The binder, a nanobody, covered a mixed patch on its target, a DUF2726 domain-containing protein. This surface combined helices, strands and loops, with hydrophobic side chains set among polar and often acidic ones.

Target sequence: MRLSTSYKAKKQLLSGSESQLYQQLKEIGGTDMHVMPKQSLDHLIEPNINQWERNSGWESLQAQIREHVIDFVICDKEWNIICAIAYIDSNKNERVDPVVINSLDSASVPLITLYSHKDYTSDELADFIAHEVQRVL

Starting nanobody: QVQLQESGGGLVQPGGSLRLSCAASGSGFFLYVLGWYRQAPGKQRELVAAIGPGGTTDYADSVKGRFTISRDNAKNTVYLQMNSLKPEDTAVYYCTASYIDRPPLYWGQGTQVTVSS

Predicted complex (target, then binder):
Amino acid sequence: MRLSTSYKAKKQLLSGSESQLYQQLKEIGGTDMHVMPKQSLDHLIEPNINQWERNSGWESLQAQIREHVIDFVICDKEWNIICAIAYIDSNKNERVDPVVINSLDSASVPLITLYSHKDYTSDELADFIAHEVQRVL
Amino acid sequence: QVQLQESGGGLVQPGGSLRLSCAASGSGFFLYVLGWYRQAPGKQRELVAAIGPGGTTDYADSVKGRFTISRDNAKNTVYLQMNSLKPEDTAVYYCTASYIDRPPLYWGQGTQVTVSS
């Protein structure tokens, strides 16, 4: 980044479809759930190695995940991480990056994939989230 | 961990109504199937009503149309509205929480409902 470079604000953090999904998630959990949009993956997980050992690689591993953004993170009312949600834009032929999949799996954080072309009811989302979270139990 | 506490039981005449409440403490309430079981003297516990995370309800045939289960995640509370009560409804009613498609994991202490003239 050059010192003379300026920036401009984006108009909105969430797209229309993302905002609709956010609202549905809020309806499902009420006050028993926190919905955190657009979180860096390094907010959820860290390398399972001793950071303080010489040449551990901890910072390099954390840097690898820092650039990945999770569309929604669900926490309980005590801020314990419940699951991550990837919201895939069906128009862009995108897939969840293997780094996200493998790192969350190794950390036992459930990853739920939702698609922009599907119409989810709040009831369907609630059941799907509960099933996927409870599968690892 | 989830702890469940029932209230609202009591003595009522046939044809009357009661509303049971169950307050939950703990976290992750929105993930559970919530339910009401009952146990009459000399009988096994039986499912009365259940409500899933998505609001889908299930009722025992003997209570359909008379009982309504609901949940309020903002208050961490599940309710059982019991109308048109019959002597056969006399039992200890237990609030439950379970994972989807699993037996109840957590049970309340129970509240007595007695339907008698």

All structures and outcomes described here were predicted by a structural model and, though plausible, have not been verified by experiment. Residues are numbered sequentially along each chain, not by an antibody scheme.

In the starting design, the binder's CDR1 loop reached from target Asp76 and Lys77 past Asp32 to the C-terminal helix, which CDR2 and CDR3 also touched. Each variant was built on the working design, the best found up to that point, and compared with it.

## Variant 1

Y32F in CDR1, P53V in CDR2 and I100L in CDR3 together scored far below the starting design. Binder Tyr32 had grazed target Gln134, Pro53 had rested on target Ala126 and Ala130, and Ile100 on target Ala130 and His131. The variant could not be placed reliably, so no single change could be blamed.

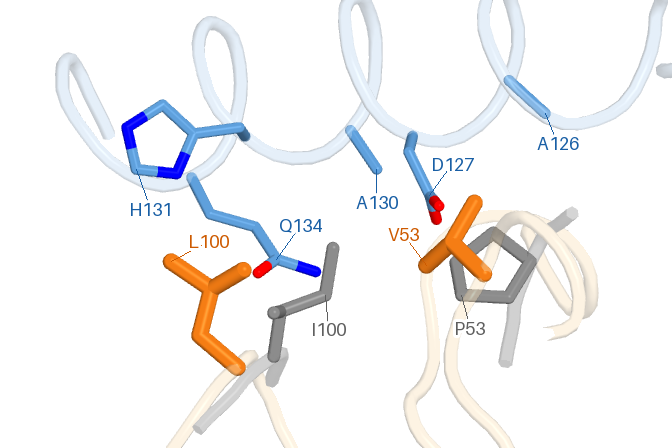
I100L and P53V are shown with target Ala126, Ala130 and His131, with old side chains gray, new ones orange and target residues blue. Each close-up shows one of several predicted models, with close polar atoms joined by dashes; some don't hold up in repeat predictions, and the text doesn't count them.

## Variant 2

The predicted effect of G26L in CDR1, with Y99L and D101Y in CDR3, was strongly negative. Binder Gly26 had formed a backbone hydrogen bond to target Lys77, and Tyr99 had lain against target Gln134 and Leu137; binder Asp101 had no consistent partner. The model found no dependable pose to show what replaced these contacts.

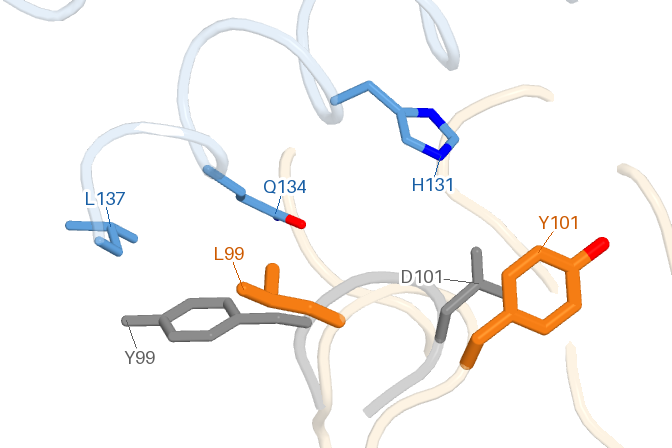
Y99L and D101Y are overlaid on the earlier design's pose, beside target His131, Gln134 and Leu137.

## Variant 3

I100V alone made the nanobody less likely to bind, by the model. This CDR3 isoleucine had covered target Ala130 and His131 while its backbone bonded to Gln134. Valine is one carbon smaller and may have covered the helix less well, although its placement was too uncertain to confirm this.

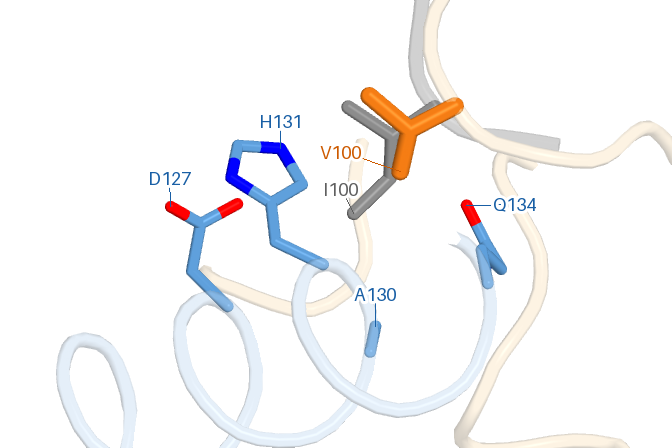
I100V is shown with target Ala130, His131 and Gln134.

## Variant 4

G55N, in CDR2, scored above the starting design and was carried forward. The glycine had made no lasting contact, whereas the asparagine hydrogen-bonded to target Asp123. An amide is a natural donor to a carboxylate, and this added bond probably explained the gain.

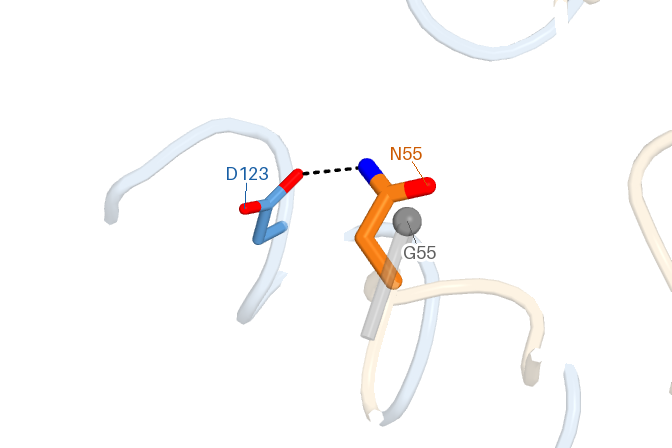
G55N is shown with target Asp123.

## Variant 5

G28V, in CDR1, scored about level with the working design and was not kept. The glycine's backbone bond to target Asp32 gave way to valine packing against target Met33, Asp76 and Ile82, and binder Phe30 gained contact with target Ala126 and Ile129. However, binder Gly26 and Gly54 lost their backbone bonds to target Lys77 and Asp127. The gains and losses apparently cancelled.

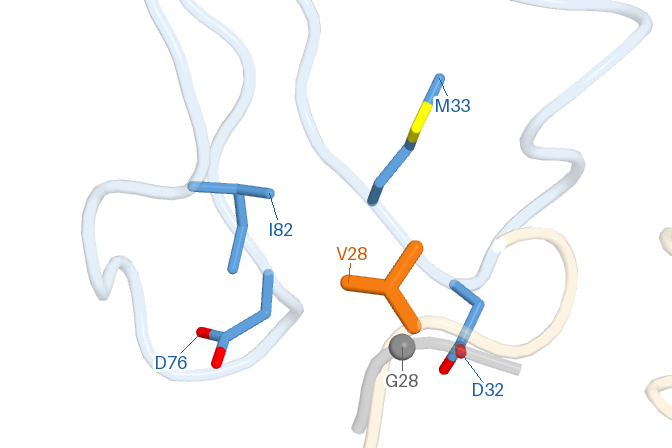
G28V is shown among target Asp32, Met33, Asp76 and Ile82.

## Variant 6

The CDR1 changes S27N, F30W and L34M had a positive predicted effect, and all entered the working design. Binder Ser27 had hydrogen-bonded to target Asp76 and Glu78; asparagine kept the Asp76 bond and engaged Lys77 instead of Glu78, through packing and a bond to its backbone. Tryptophan retained the phenylalanine's contacts with target Ile28, Gly29 and Met33, left Asp32, and reached Ile74 and Ile129, suggesting that the larger ring filled this hydrophobic patch better. Binder Met34, like the leucine, made no stable contact, while framework Asn76 gained a bond to target Asp32. The individual contributions were not separated.

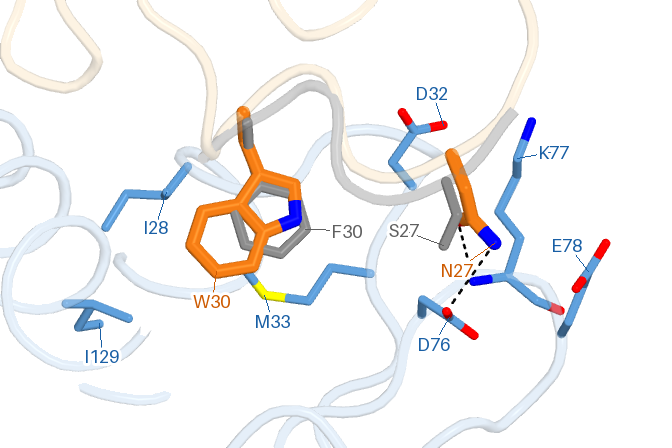
F30W and S27N are shown with target Ile28, Met33, Asp76, Lys77 and Ile129.

## Variant 7

With N27W and F29H in CDR1 and R102Y in CDR3, the model judged binding far less likely. Binder Asn27 had bonded to target Asp76 and Lys77, and the Phe29 backbone to target Asp32; binder Arg102 had no regular partner. Tryptophan may have been too bulky for the asparagine's polar site, but no trustworthy pose emerged to test this.

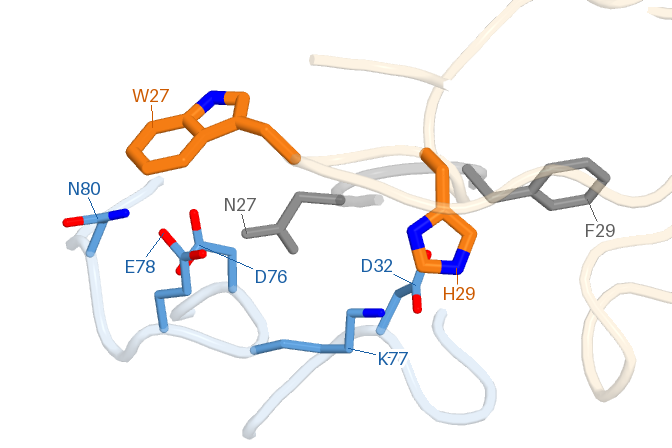
N27W and F29H are overlaid on the earlier design's pose, near target Asp32, Asp76 and Lys77.

## Variant 8

The predicted effect of V33T, in CDR1, was essentially neutral, and the valine was retained. Neither residue touched the target consistently, and their similar shapes probably left the loop undisturbed.

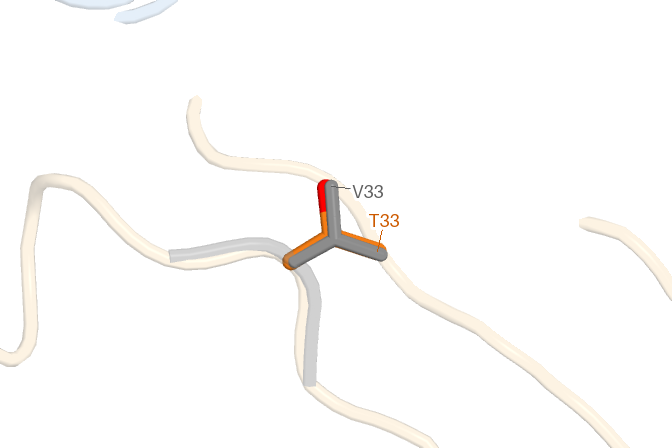
V33T is shown with no target residue near enough to draw.

## Variant 9

Y99I, in CDR3, scored far below the working design. Tyrosine had spanned target Gln134 and Leu137, but the shorter isoleucine reached only Gln134. In CDR1, Gly28 and Phe29 also lost their backbone bonds to target Asp32, suggesting that the tyrosine helped to seat the whole binder.

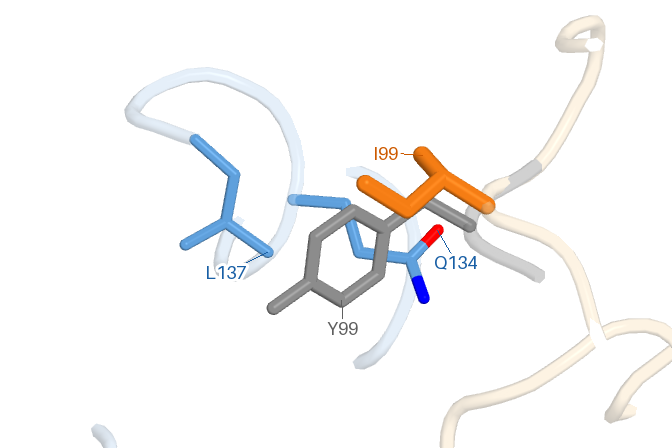
Y99I is shown with target Gln134 and Leu137.

## Variant 10

Combining G28V in CDR1, D58N in CDR2 and R102K in CDR3 made binding more likely, by the model, and this became the working design. Here binder Val28 preserved the glycine's backbone bond to target Asp32, and binder Trp30 gained a bond to that aspartate's backbone. Binder positions 58 and 102 had no persistent contacts before or after. Removing a negative charge might have suited the acidic surface, but the source of the gain remained unresolved, particularly as G28V alone had been neutral in an earlier background.

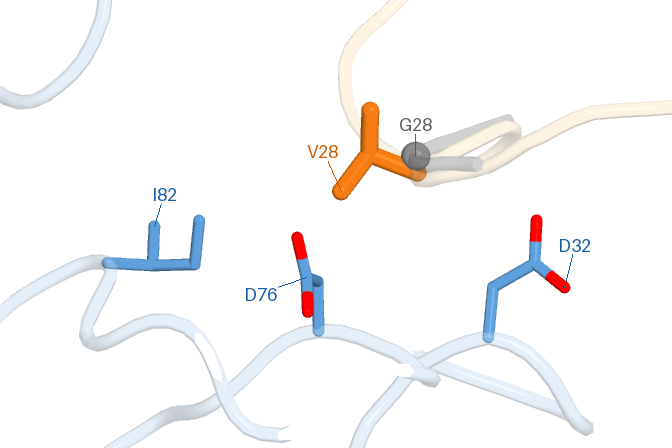
G28V is shown with target Asp32, Asp76 and Ile82.

## Variant 11

G26V, in CDR1, had a strongly negative predicted effect. The glycine's backbone bond to target Lys77 disappeared, and valine found no replacement. Binder Asn27 and Trp30 also lost their bonds to the backbones of target Lys77 and Asp32. Glycine permits conformations that other residues resist, and the loop may have depended on one.

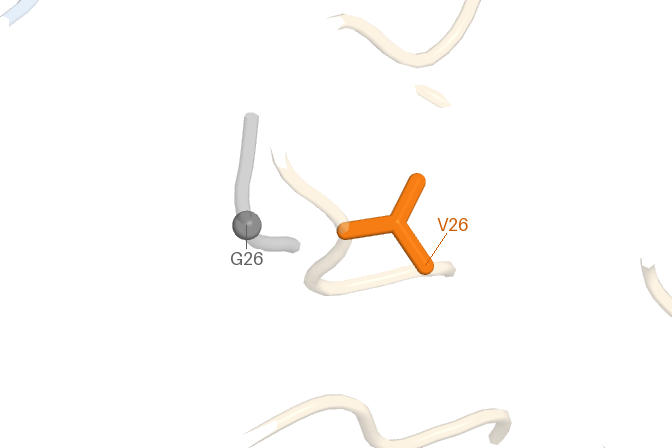
G26V is shown with no target residue within drawing range.

## Variant 12

A variant carrying G26A and L31P in CDR1 and G54R in CDR2 scored far below the working design. Previously, binder Gly26 had bonded to target Lys77, Leu31 had packed against target Ala130 and Val133 with a backbone bond to Gln134, and binder Gly54 had skimmed the same helix. Replacing two glycines and adding a proline could have distorted the loops, but the model settled on no clear pose.

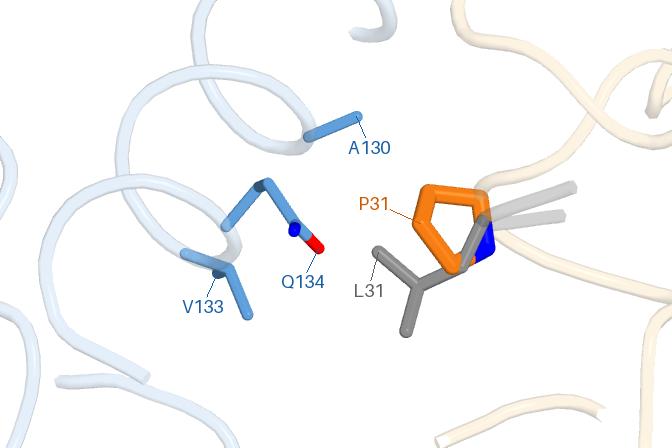
L31P is shown with target Ala130, Val133 and Gln134.

## Variant 13

By the model, the CDR1 changes G26S, N27L and L31E left the nanobody much less likely to bind. Serine lost the bond to target Lys77, and leucine, lacking the asparagine's amide, left target Asp76 and Lys77 and only brushed Asp32. Glutamate kept the backbone bond to target Gln134 but not the packing on Ala130 and Val133, a nonpolar surface ill suited to a charge. Binder residues 28 to 30 lost their bonds to target Asp32, and new helix contacts elsewhere evidently did not compensate.

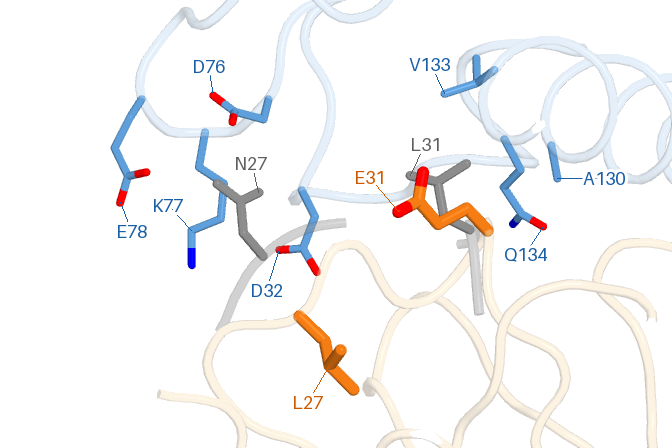
N27L and L31E are shown with target Asp32, Asp76, Lys77, Ala130 and Gln134.

## Variant 14

For G54N, in CDR2, the predicted effect was large and negative. Glycine had only skimmed target Asp123, Ala126 and Asp127, whereas asparagine packed against both aspartates. Packing also grew elsewhere, but binder Asn27 lost its bond to target Lys77, and Val28 and Phe29 lost theirs to target Asp32. The added side chain may have shifted the binder, gaining contact at the expense of the CDR1 hydrogen bonds.

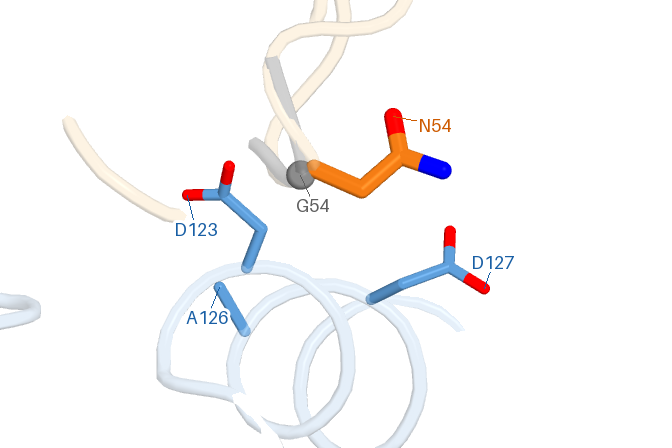
G54N is shown with target Asp123, Ala126 and Asp127.

## Variant 15

F29I in CDR1, with Y99G and I100V in CDR3, scored far below the working design. The binder's Phe29 backbone had bonded to target Asp32, while Tyr99 and Ile100 had together covered target Ala130, His131, Gln134 and Leu137. No reliable complex was obtained, but the result agreed with the earlier penalties for shrinking either CDR3 residue.

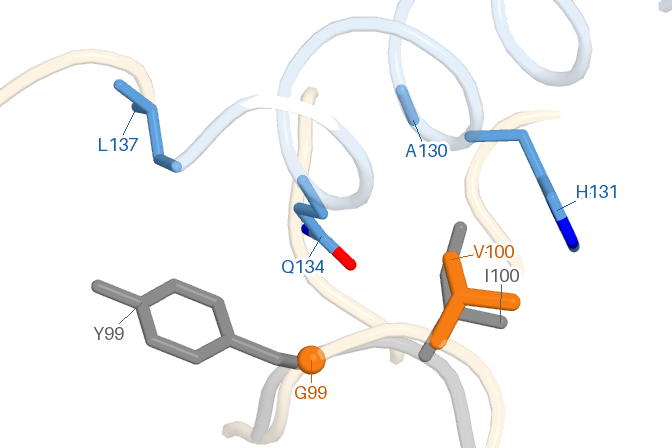
I100V and Y99G are shown with target Ala130, His131, Gln134 and Leu137.

## Variant 16

The CDR1 reversions N27S and W30F, together with Y99R in CDR3, made predicted binding far less likely. Serine gave up the asparagine's hold on target Asp76 and Lys77 and merely grazed Asp32. Phenylalanine still touched target Ile28, Met33 and Ile129 but, unlike tryptophan, missed Ile74 and Ile82 and had no ring NH to donate to Asp32. Arginine contacted target Gln134 but not Leu137. CDR1 backbone bonds were lost too, and any of these losses could have contributed.

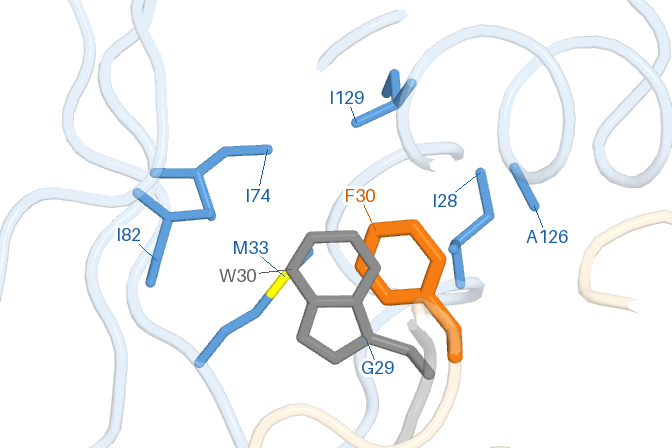
W30F is shown among target Ile28, Met33, Ile74, Ile82 and Ile129.

## Variant 17

G26S and L31I in CDR1, with Y99E in CDR3, had a strongly negative predicted effect. Serine again lacked the bond to target Lys77, and neighboring binder Asn27 lost its bonds to target Asp76 and Lys77. Isoleucine retained target Ala130 and Gln134 but missed Val133, while glutamate touched target Gln134 without reaching Leu137. Both CDR1 and CDR3 thus appeared less well anchored, despite some new CDR2 contacts.

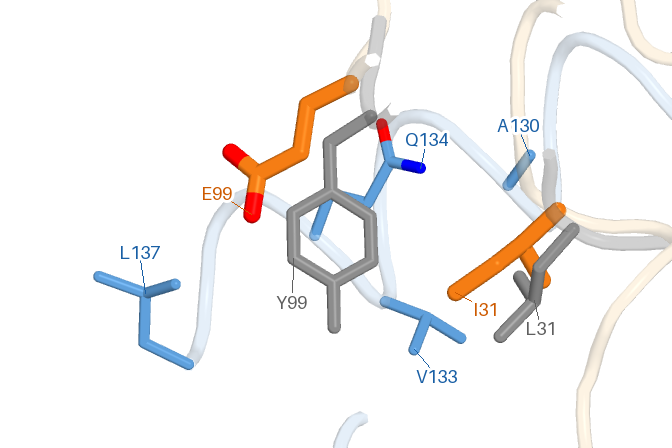
L31I and Y99E are shown with target Ala130, Val133, Gln134 and Leu137.

## Final design and target preferences

The best design was variant 10, which scored far above the start and had a confidently predicted interface. It carried S27N, G28V, F30W, L34M, G55N, D58N and R102K.

Final sequence: QVQLQESGGGLVQPGGSLRLSCAASGNVFWLYVMGWYRQAPGKQRELVAAIGPGNTTNYADSVKGRFTISRDNAKNTVYLQMNSLKPEDTAVYYCTASYIDKPPLYWGQGTQVTVSS

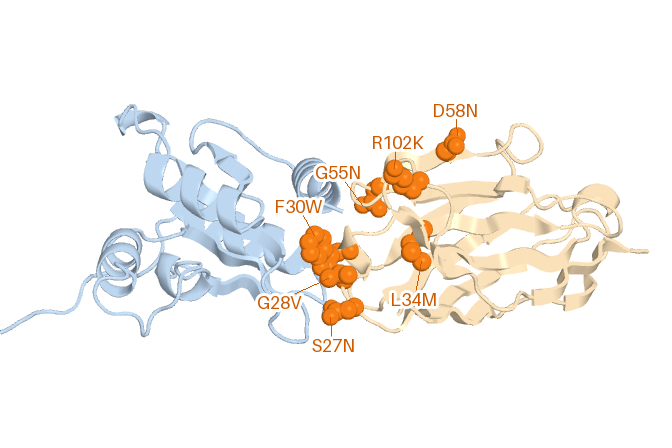
The final complex is shown with the target pale blue, the binder pale orange and side chains that differ from the start as orange spheres.

The predictions favored a binder whose CDR1 stayed hydrogen-bonded to target Asp32, Asp76 and Lys77. That loop fared best with glycine at position 26, an amide at 27, tryptophan at 30 on the patch around target Met33, Ile74 and Ile129, and leucine at 31 against target Ala130 and Val133. Of these, only the glycine was tested alone.

Along the target's C-terminal helix, the model preferred glycine at binder position 54, a hydrogen-bonding asparagine at 55 for target Asp123, a tyrosine at 99 long enough to reach target Leu137, and isoleucine at 100 over target Ala130 and His131. It disfavored adding side chains at binder positions 26 or 54 and shortening those at 99 or 100, and it gave no net reward for extra packing that cost the CDR1 backbone its hydrogen bonds.